Mutating a nanobody against a Pseudomonas HEAT repeat protein

The chemical problem at this site is that greasy and polar groups sit side by side. Helices and loops present tryptophan, leucine and small alanines among histidines and charged residues, so a binder has to cover nonpolar surface without stranding polar groups that would otherwise be in water. The target was a HEAT repeat domain-containing protein from an unclassified Pseudomonas, possibly just one domain of it, and the binder was a 114-residue nanobody.

Target sequence: MTSNLEQKVTSAIHAFCEAAIEKGTFASPAKKDHQLHKIMSTAVNELRTFGSYGLSALKDIMQHESPYVRIWAATEMLTNGDETAKAVLISLAAEEGLLGASAKAVLNEHVKGRLRSPFSVSKT

Starting nanobody: QVQLQESGGGLVQAGGSLRLSCAASGSISSTDNMGWYRQAPGKQREFVAISVGETTSYAGSVKGRFTISRDNAKNTVYLQMNSLEPEDTAVYYCNVFQDYRNYWGQGTQVTVSA

In silico complex, binder last:
Amino acid sequence: MTSNLEQKVTSAIHAFCEAAIEKGTFASPAKKDHQLHKIMSTAVNELRTFGSYGLSALKDIMQHESPYVRIWAATEMLTNGDETAKAVLISLAAEEGLLGASAKAVLNEHVKGRLRSPFSVSKT
Amino acid sequence: QVQLQESGGGLVQAGGSLRLSCAASGSISSTDNMGWYRQAPGKQREFVAISVGETTSYAGSVKGRFTISRDNAKNTVYLQMNSLEPEDTAVYYCNVFQDYRNYWGQGTQVTVSA
Repeated sequence: MTSNLEQKVTSAIHAFCEAAIEKGTFASPAKKDHQLHKIMSTAVNELRTFGSYGLSALKDIMQHESPYVRIWAATEMLTNGDETAKAVLISLAAEEGLLGASAKAVLNEHVKGRLRSPFSVSKT
Repeated sequence: QVQLQESGGGLVQAGGSLRLSCAASGSISSTDNMGWYRQAPGKQREFVAISVGETTSYAGSVKGRFTISRDNAKNTVYLQMNSLEPEDTAVYYCNVFQDYRNYWGQGTQVTVSA
């Protein structure tokens, strides 16, 4: 029997990854793109309620096979002070297009002390 | 909210040229990422060119043939496509990435016949 906590974390991680991949893979209307981002925010906020167990799961997907997952997970973990996120973002900064440009911007904002989480608590 | 409208696509023979335009409505700063991507049937979206501030970057497959330019006063980005090849056939999408959000146009079809 899978624990309720393990099931919730697994579901949140799957939702996050699926939305991140779709957001990075397809050209979607703005409404759809922002809806995907809200799915990611909801997943991250739920993981935050599980303390270090939830954050550890998010940390693990910084090594996900998809760079579209890695960039968002690493950005969030960097706002939490996880130094291993820096190496992930440096590697992504070498990518062409939006991935590289975004990773570089995240690193720059971090150095300036201005990086904020992409998944701030949603207002109604 | 940013809305994007591409234009300038069409049918052209190999070796020909086309110029794509993308007009943006809404607030766009010169530091927002503006770029071009393309998607052929059955394939994933592919990076073509990006403009951030005064920096430009191109996919290797289009370097030397395509040129991105940006008119910030008109909130418009352009893609000049020269020496077109059949493998350039795709729907071309304009993109703005702002505050962790993507804005995409509806796309414009470019078809390059042999």

Every structure and binding outcome here is a computer prediction, with nothing measured. Numbering runs sequentially along each chain and follows no antibody scheme. At each step a script made one mutation in the parent, meaning the best design up to that point.

Step 1 was Y103H in CDR3, where the tyrosine lay against target Ala30 and His34. Compared with the parent, the predicted binding outcome was a loss. Histidine only grazed target His34, and although new hydrogen bonds formed elsewhere, the binder's Tyr37 and Phe97 let go of target Leu98. The smaller, more polar ring probably covered this helix less well.

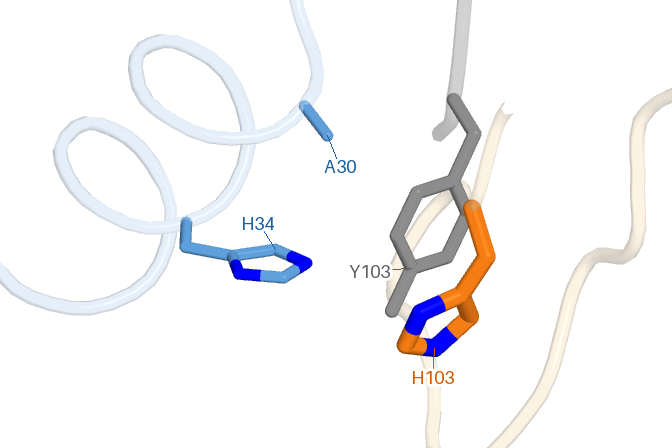
Y103H beside target Ala30 and His34, with the old side chain in gray, the new one in orange and target residues in blue. Each close-up shows one of several predicted models, with close polar atoms joined by dashes; a bond that most other predictions lack is treated as absent in the text.

Step 2, Y100T, replaced a CDR3 tyrosine that touched target Trp72 and Pro118, hydrogen bonded to the backbone of target Arg116 and used its own backbone to bond to target Lys23. With threonine swapped in, the binder was predicted to be far weaker. No reliable pose emerged, so there were no new contacts to read. A short, polar side chain presumably could not span the space that the ring had filled.

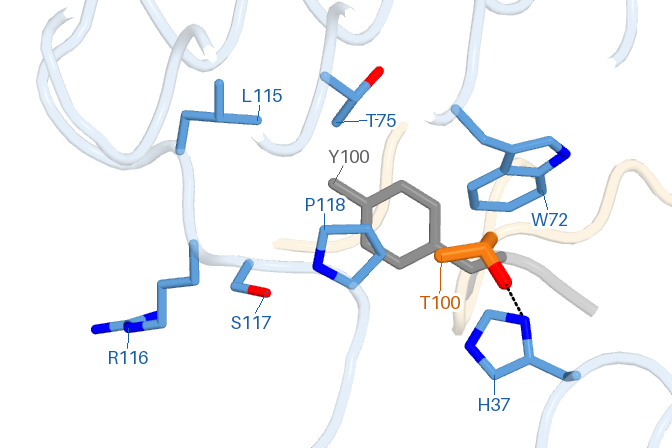
Y100T with target Trp72, Thr75, Arg116 and Pro118.

Step 3 was N33P in CDR1, where asparagine rested on target Leu98. This mutation likely made a tighter binder than the parent. Proline settled against target Ala101 and Ala105, and the binder's Val52 also reached target Ala101. Alanines leave a low, nonpolar patch on a helix, which plausibly suited a compact hydrocarbon ring better than an amide. N33P was carried forward.

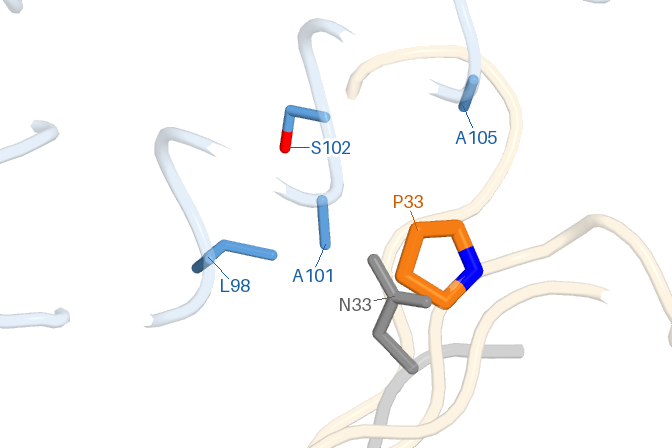
N33P with target Leu98, Ala101, Ser102 and Ala105.

Step 4 was F97L, at a CDR3 phenylalanine that contacted target Trp72, Leu98 and Ser102. The predicted result against the parent was a wash. Leucine kept only a glancing contact with target Ser102, so the contacts do not explain why the cost was negligible. Phenylalanine stayed.

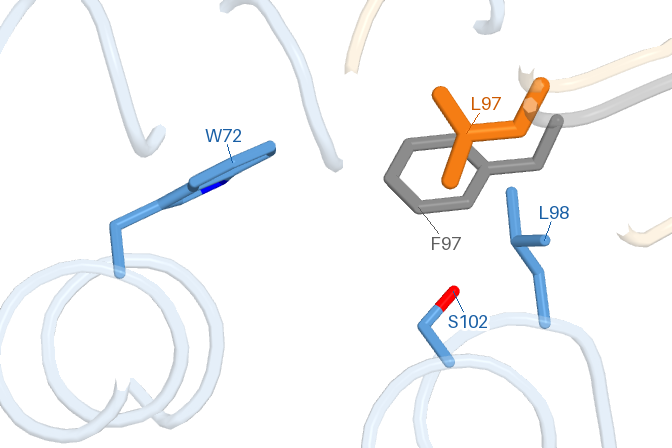
F97L with target Trp72, Leu98 and Ser102.

Step 5, A59K, changed a CDR2 alanine that only brushed target Glu96. With lysine in place, the binder was expected to bind about as well as the parent. Lysine also just brushed the glutamate, while the binder's Ile50 and Val52 lost touch with target Ala101. Opposite charges at a watery edge often gain little, and no salt bridge appeared here. Alanine stayed.

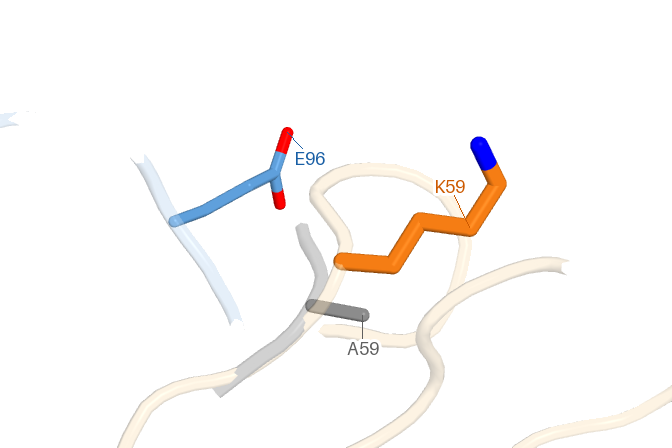
A59K near target Glu96.

Step 6 was Y103V, at a tyrosine that in this parent leaned on target His34. Valine likely made the binder far looser. It had no steady contact with the target, and the backbone hydrogen bonds from binder Tyr100 to target Lys23 and from binder Asn102 to target His34 disappeared. Together with the histidine result, this suggested that a large ring here helped seat the neighboring stretch of CDR3.

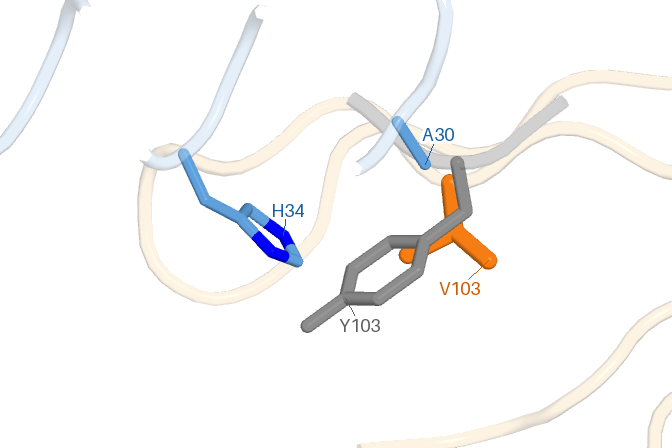
Y103V with target Ala30 and His34.

Step 7 was R101L in CDR3, where arginine lay across target His34 and His37 and hydrogen bonded to the latter. Relative to the parent, the computed binding outcome was a gain. Leucine touched both histidines without that bond, and the binder's Pro33 shifted from target Ala101 to Leu98. The histidines apparently needed covering more than they needed a polar partner, and an uncharged side chain is cheaper to pull out of water. R101L was carried forward.

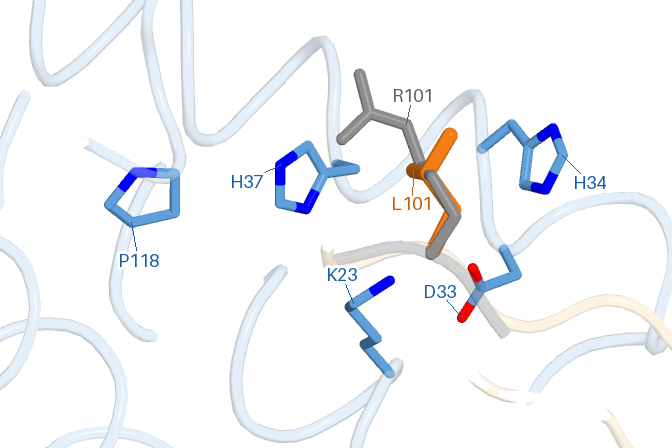
R101L with target His34 and His37.

Step 8, Y100F, removed the hydroxyl from a tyrosine that now touched target Trp72, Thr75 and Pro118 and bonded to the backbone of target Arg116. The swap gave a weaker predicted binder than the parent. The ring kept its packing, and its backbone found target His37, but the bond to Arg116 vanished along with the salt bridge from binder Asp99 to that arginine. In this parent, the hydroxyl may have helped hold the target loop in position.

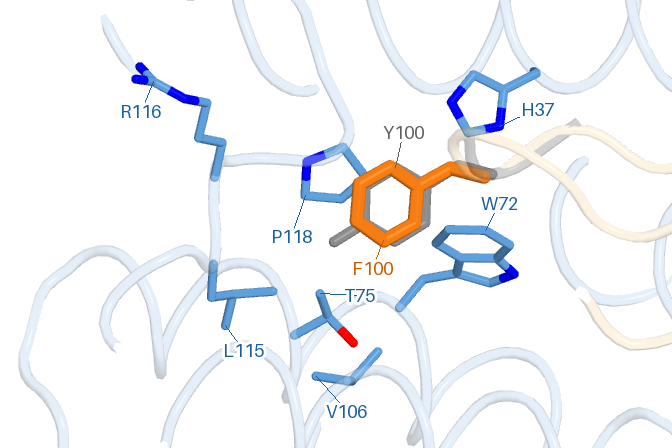
Y100F with target His37, Trp72, Thr75, Arg116 and Pro118.

Step 9 was Y100I, replacing the same tyrosine between target Trp72, Thr75, Arg116 and Pro118. Isoleucine likely made a looser binder than the parent. It found nonpolar company in target Trp72, Val106, Leu115 and Pro118, but could not bond to the Arg116 backbone. Hydrophobic contact alone seemed insufficient at this stage, and tyrosine stayed.

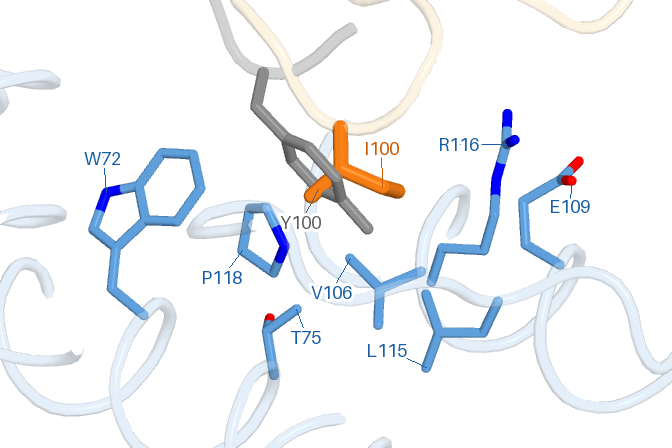
Y100I with target Trp72, Val106, Leu115, Arg116 and Pro118.

Step 10 was N102Y in CDR3. The asparagine touched and hydrogen bonded to target Asp33, while its backbone bonded to target Asp33 and His34. The predicted outcome against the parent was a large gain. Tyrosine preserved those backbone bonds, reached target Lys23, Phe26, Trp72 and Leu98 as well as Asp33, and hydrogen bonded to target Ser102. It appeared to fill a largely nonpolar pocket that asparagine had left open, with a partner waiting for its hydroxyl. N102Y was carried forward.

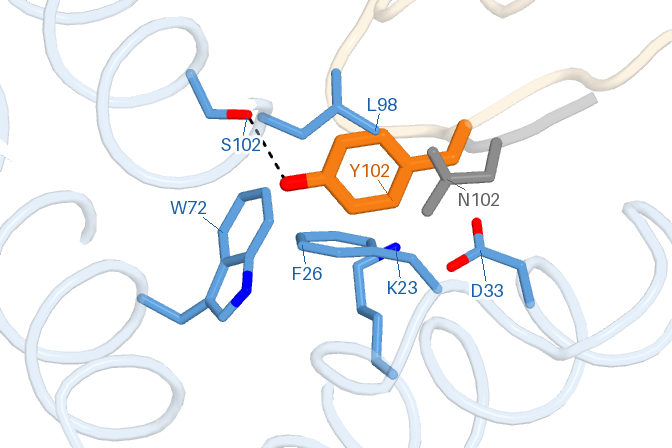
N102Y with target Lys23, Phe26, Asp33, Trp72, Leu98 and Ser102.

Step 11, I50V, trimmed a CDR2 isoleucine that sat on target Leu98 and Ala101. With valine, modelled binding was much like the parent's. The shorter side chain kept target Ala101 but lost Leu98, and binder Tyr102 slipped off target Trp72. A smaller hydrophobe evidently covered enough of this patch, though it offered no advantage and was not kept.

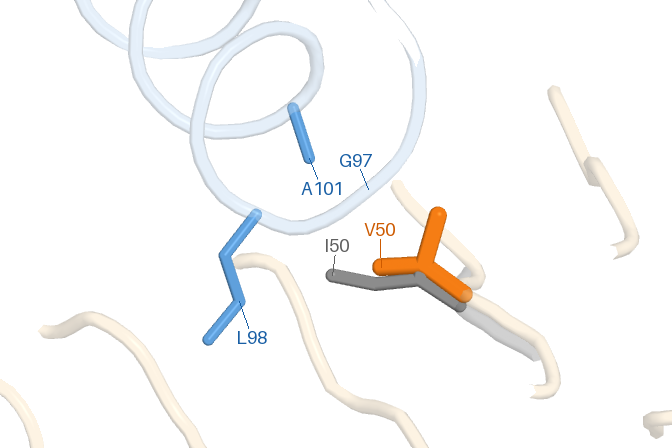
I50V with target Gly97, Leu98 and Ala101.

Step 12 tried Y100F on the current parent, whose tyrosine still touched target Trp72, Thr75 and Pro118 and bonded to target Lys23 and the Arg116 backbone. It likely left the binder neither tighter nor looser. Phenylalanine kept the backbone bond to Lys23 and nestled among target Trp72, Leu115, Arg116 and Pro118, and this time the binder's Asp99 salt bridge survived. The parent differed from that of step 8 only by N102Y, so the added anchor may have made the hydroxyl dispensable. Tyrosine stayed.

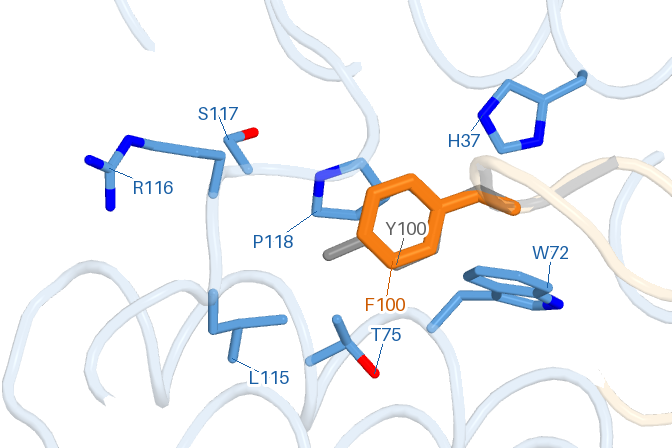
Y100F with target Trp72, Leu115, Arg116 and Pro118.

Step 13 was P33R, at the proline resting on target Ala101 and Ala105. Against the parent, the predicted binding outcome was a heavy loss. Arginine retained only target Ala101, while binder Phe97 lost target Ser102 and Ala105 and binder Asn95 lost target Leu98. A long, charged side chain probably had too little room on this close-fitting patch and disturbed its neighbors.

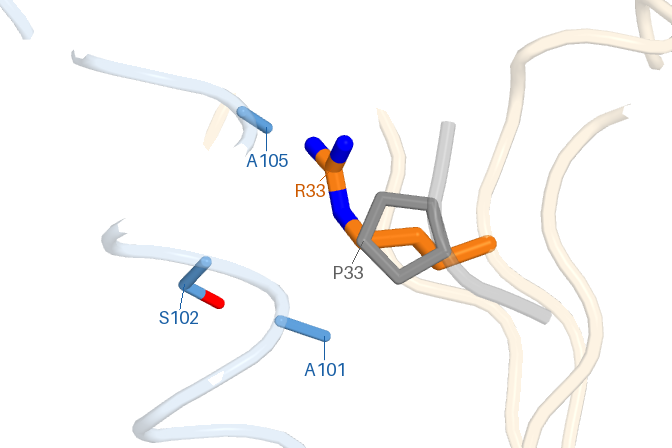
P33R with target Ala101, Ser102 and Ala105.

Step 14 returned to F97L, with the phenylalanine now against target Trp72, Ser102 and Ala105. Swapping in leucine left the binder far weaker than the parent in the prediction. Leucine merely skimmed target Leu98 and Ser102, binder Pro33 lost target Ala105, and binder Tyr102 lost target Trp72. Since this mutation had been neutral in step 4, the ring may have become important as part of an aromatic cluster with binder Tyr102 and target Trp72.

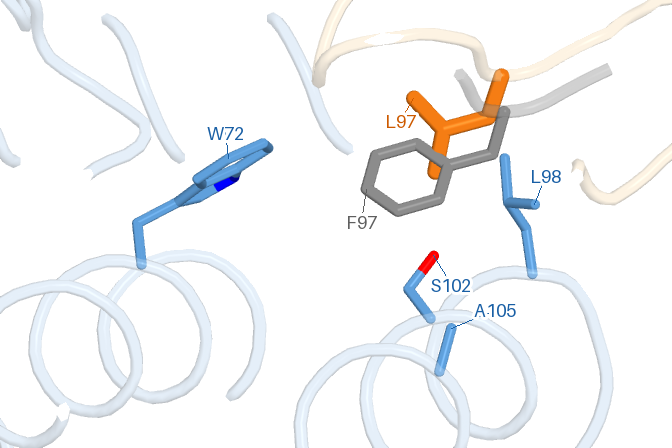
F97L with target Trp72, Leu98, Ser102 and Ala105.

Step 15 was L101Y, at the leucine covering target His34 and His37. Tyrosine likely made the binder no tighter or looser than the parent. It covered the same histidines, although binder Tyr102 lost contact with target Trp72. This position seemed to accept either an aliphatic or an aromatic uncharged side chain, and leucine stayed.

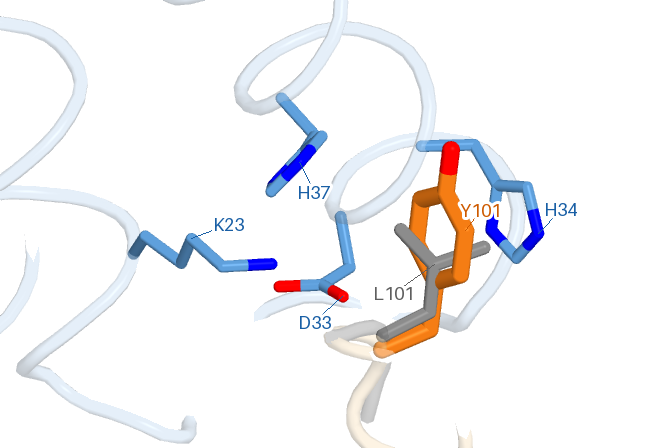
L101Y with target His34 and His37.

Step 16 was I50L, again at the isoleucine on target Leu98 and Ala101. With the parent as the comparison, the computed outcome was a wash. Leucine touched target Gly97 instead, and binder Pro33 lost target Ala105. As with valine, the exact shape of the hydrophobe appeared to matter little, and isoleucine stayed.

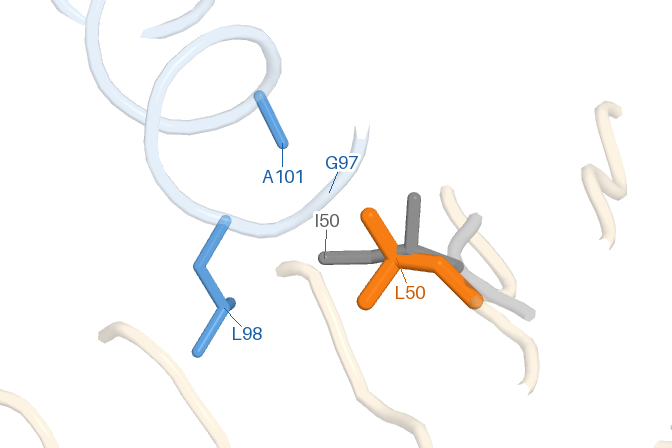
I50L with target Gly97, Leu98 and Ala101.

Step 17, I50G, removed that side chain from target Leu98 and Ala101 altogether. With glycine, the binder was predicted to be weaker than the parent. The position no longer made any lasting contact with the target. It apparently needed some nonpolar bulk, and glycine's flexibility may also have loosened the strand.

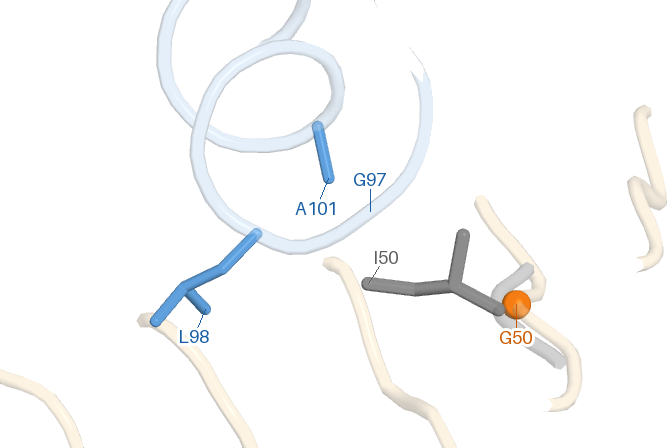
I50G with target Gly97, Leu98 and Ala101.

Step 18 was Y102S, at the tyrosine that lay among target Lys23, Phe26, Asp33, Trp72 and Leu98 and bonded to target Ser102. Serine likely made a far looser binder than the parent. It kept the backbone bonds to target Asp33 and His34, but otherwise touched only Asp33, much as asparagine had. All three residues made those backbone bonds, which pointed to the tyrosine side chain as the source of the advantage.

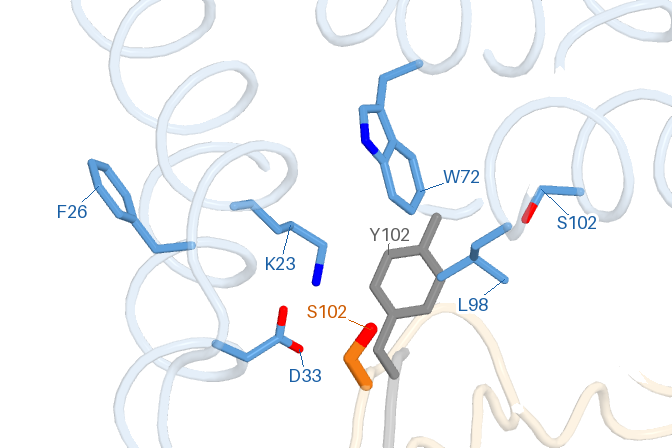
Y102S with target Lys23, Phe26, Asp33, Trp72, Leu98 and Ser102.

Step 19 was Y100L, at the tyrosine touching target Trp72, Thr75 and Pro118 and bonded to target Lys23 and the Arg116 backbone. The predicted binding outcome against the parent was a wash. Leucine made neither bond and touched only target Leu115 and Pro118, while binder Phe97 picked up target Val106. The contacts alone do not explain that tolerance, but it fit the idea that binder Tyr102 had eased the demands on this position. Tyrosine stayed.

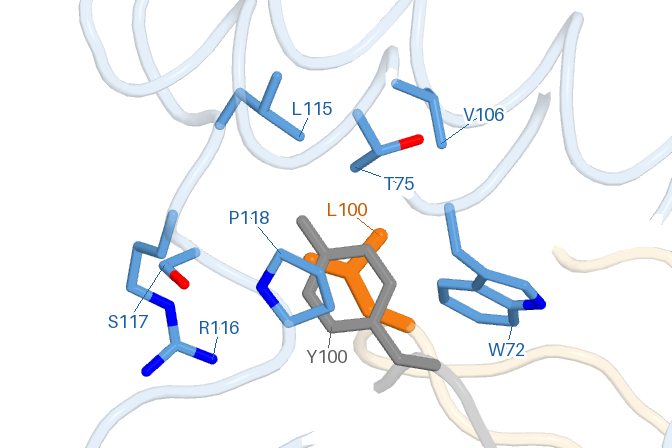
Y100L with target Trp72, Val106, Leu115 and Pro118.

The best design overall was N33P+R101L+N102Y. It was predicted to bind far better than the starting nanobody, with a confidently modelled interface.

Final sequence: QVQLQESGGGLVQAGGSLRLSCAASGSISSTDPMGWYRQAPGKQREFVAISVGETTSYAGSVKGRFTISRDNAKNTVYLQMNSLEPEDTAVYYCNVFQDYLYYWGQGTQVTVSA

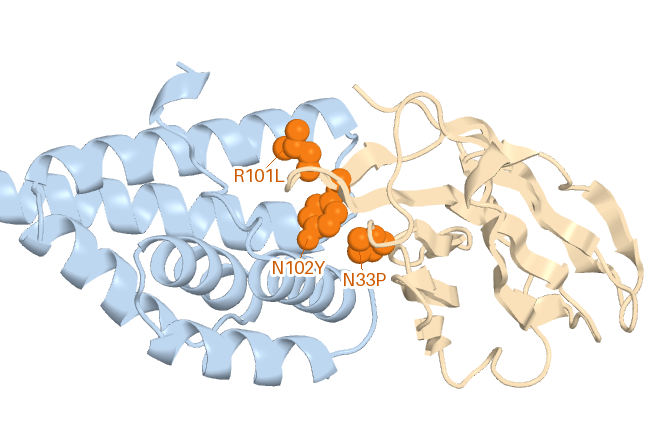
The final complex, with the target in pale blue, the binder in pale orange and the side chains changed from the start as orange spheres.

What the predictions favored against this target was mostly well-fitted nonpolar coverage, led by CDR3. Tyrosine at binder position 102 gave the largest gain, with its ring among target Phe26, Trp72 and Leu98 and a hydrogen bond to target Ser102. Once it was present, binder position 97 needed its phenylalanine. Binder position 103 did best as tyrosine against target His34, and position 101 preferred leucine or tyrosine over target His34 and His37. Tyrosine was the most dependable choice at binder position 100, although phenylalanine and leucine matched it alongside Tyr102.

Outside CDR3, the predictions favored compact proline at binder position 33 against target Ala101 and Ala105, and isoleucine, valine or leucine at position 50. The binder's Asp99 salt bridge to target Arg116 and its Tyr37 bond to the target Leu98 backbone were present in the final model, but neither residue was mutated.

The binder changes they disfavored were arginine at 33 or 101, small polar residues at 100 or 102, glycine at 50, and histidine or valine at 103. Tolerance at positions 97 and 100 shifted with the parent, so a mutation that looks neutral in one design is worth rechecking after its neighbors change.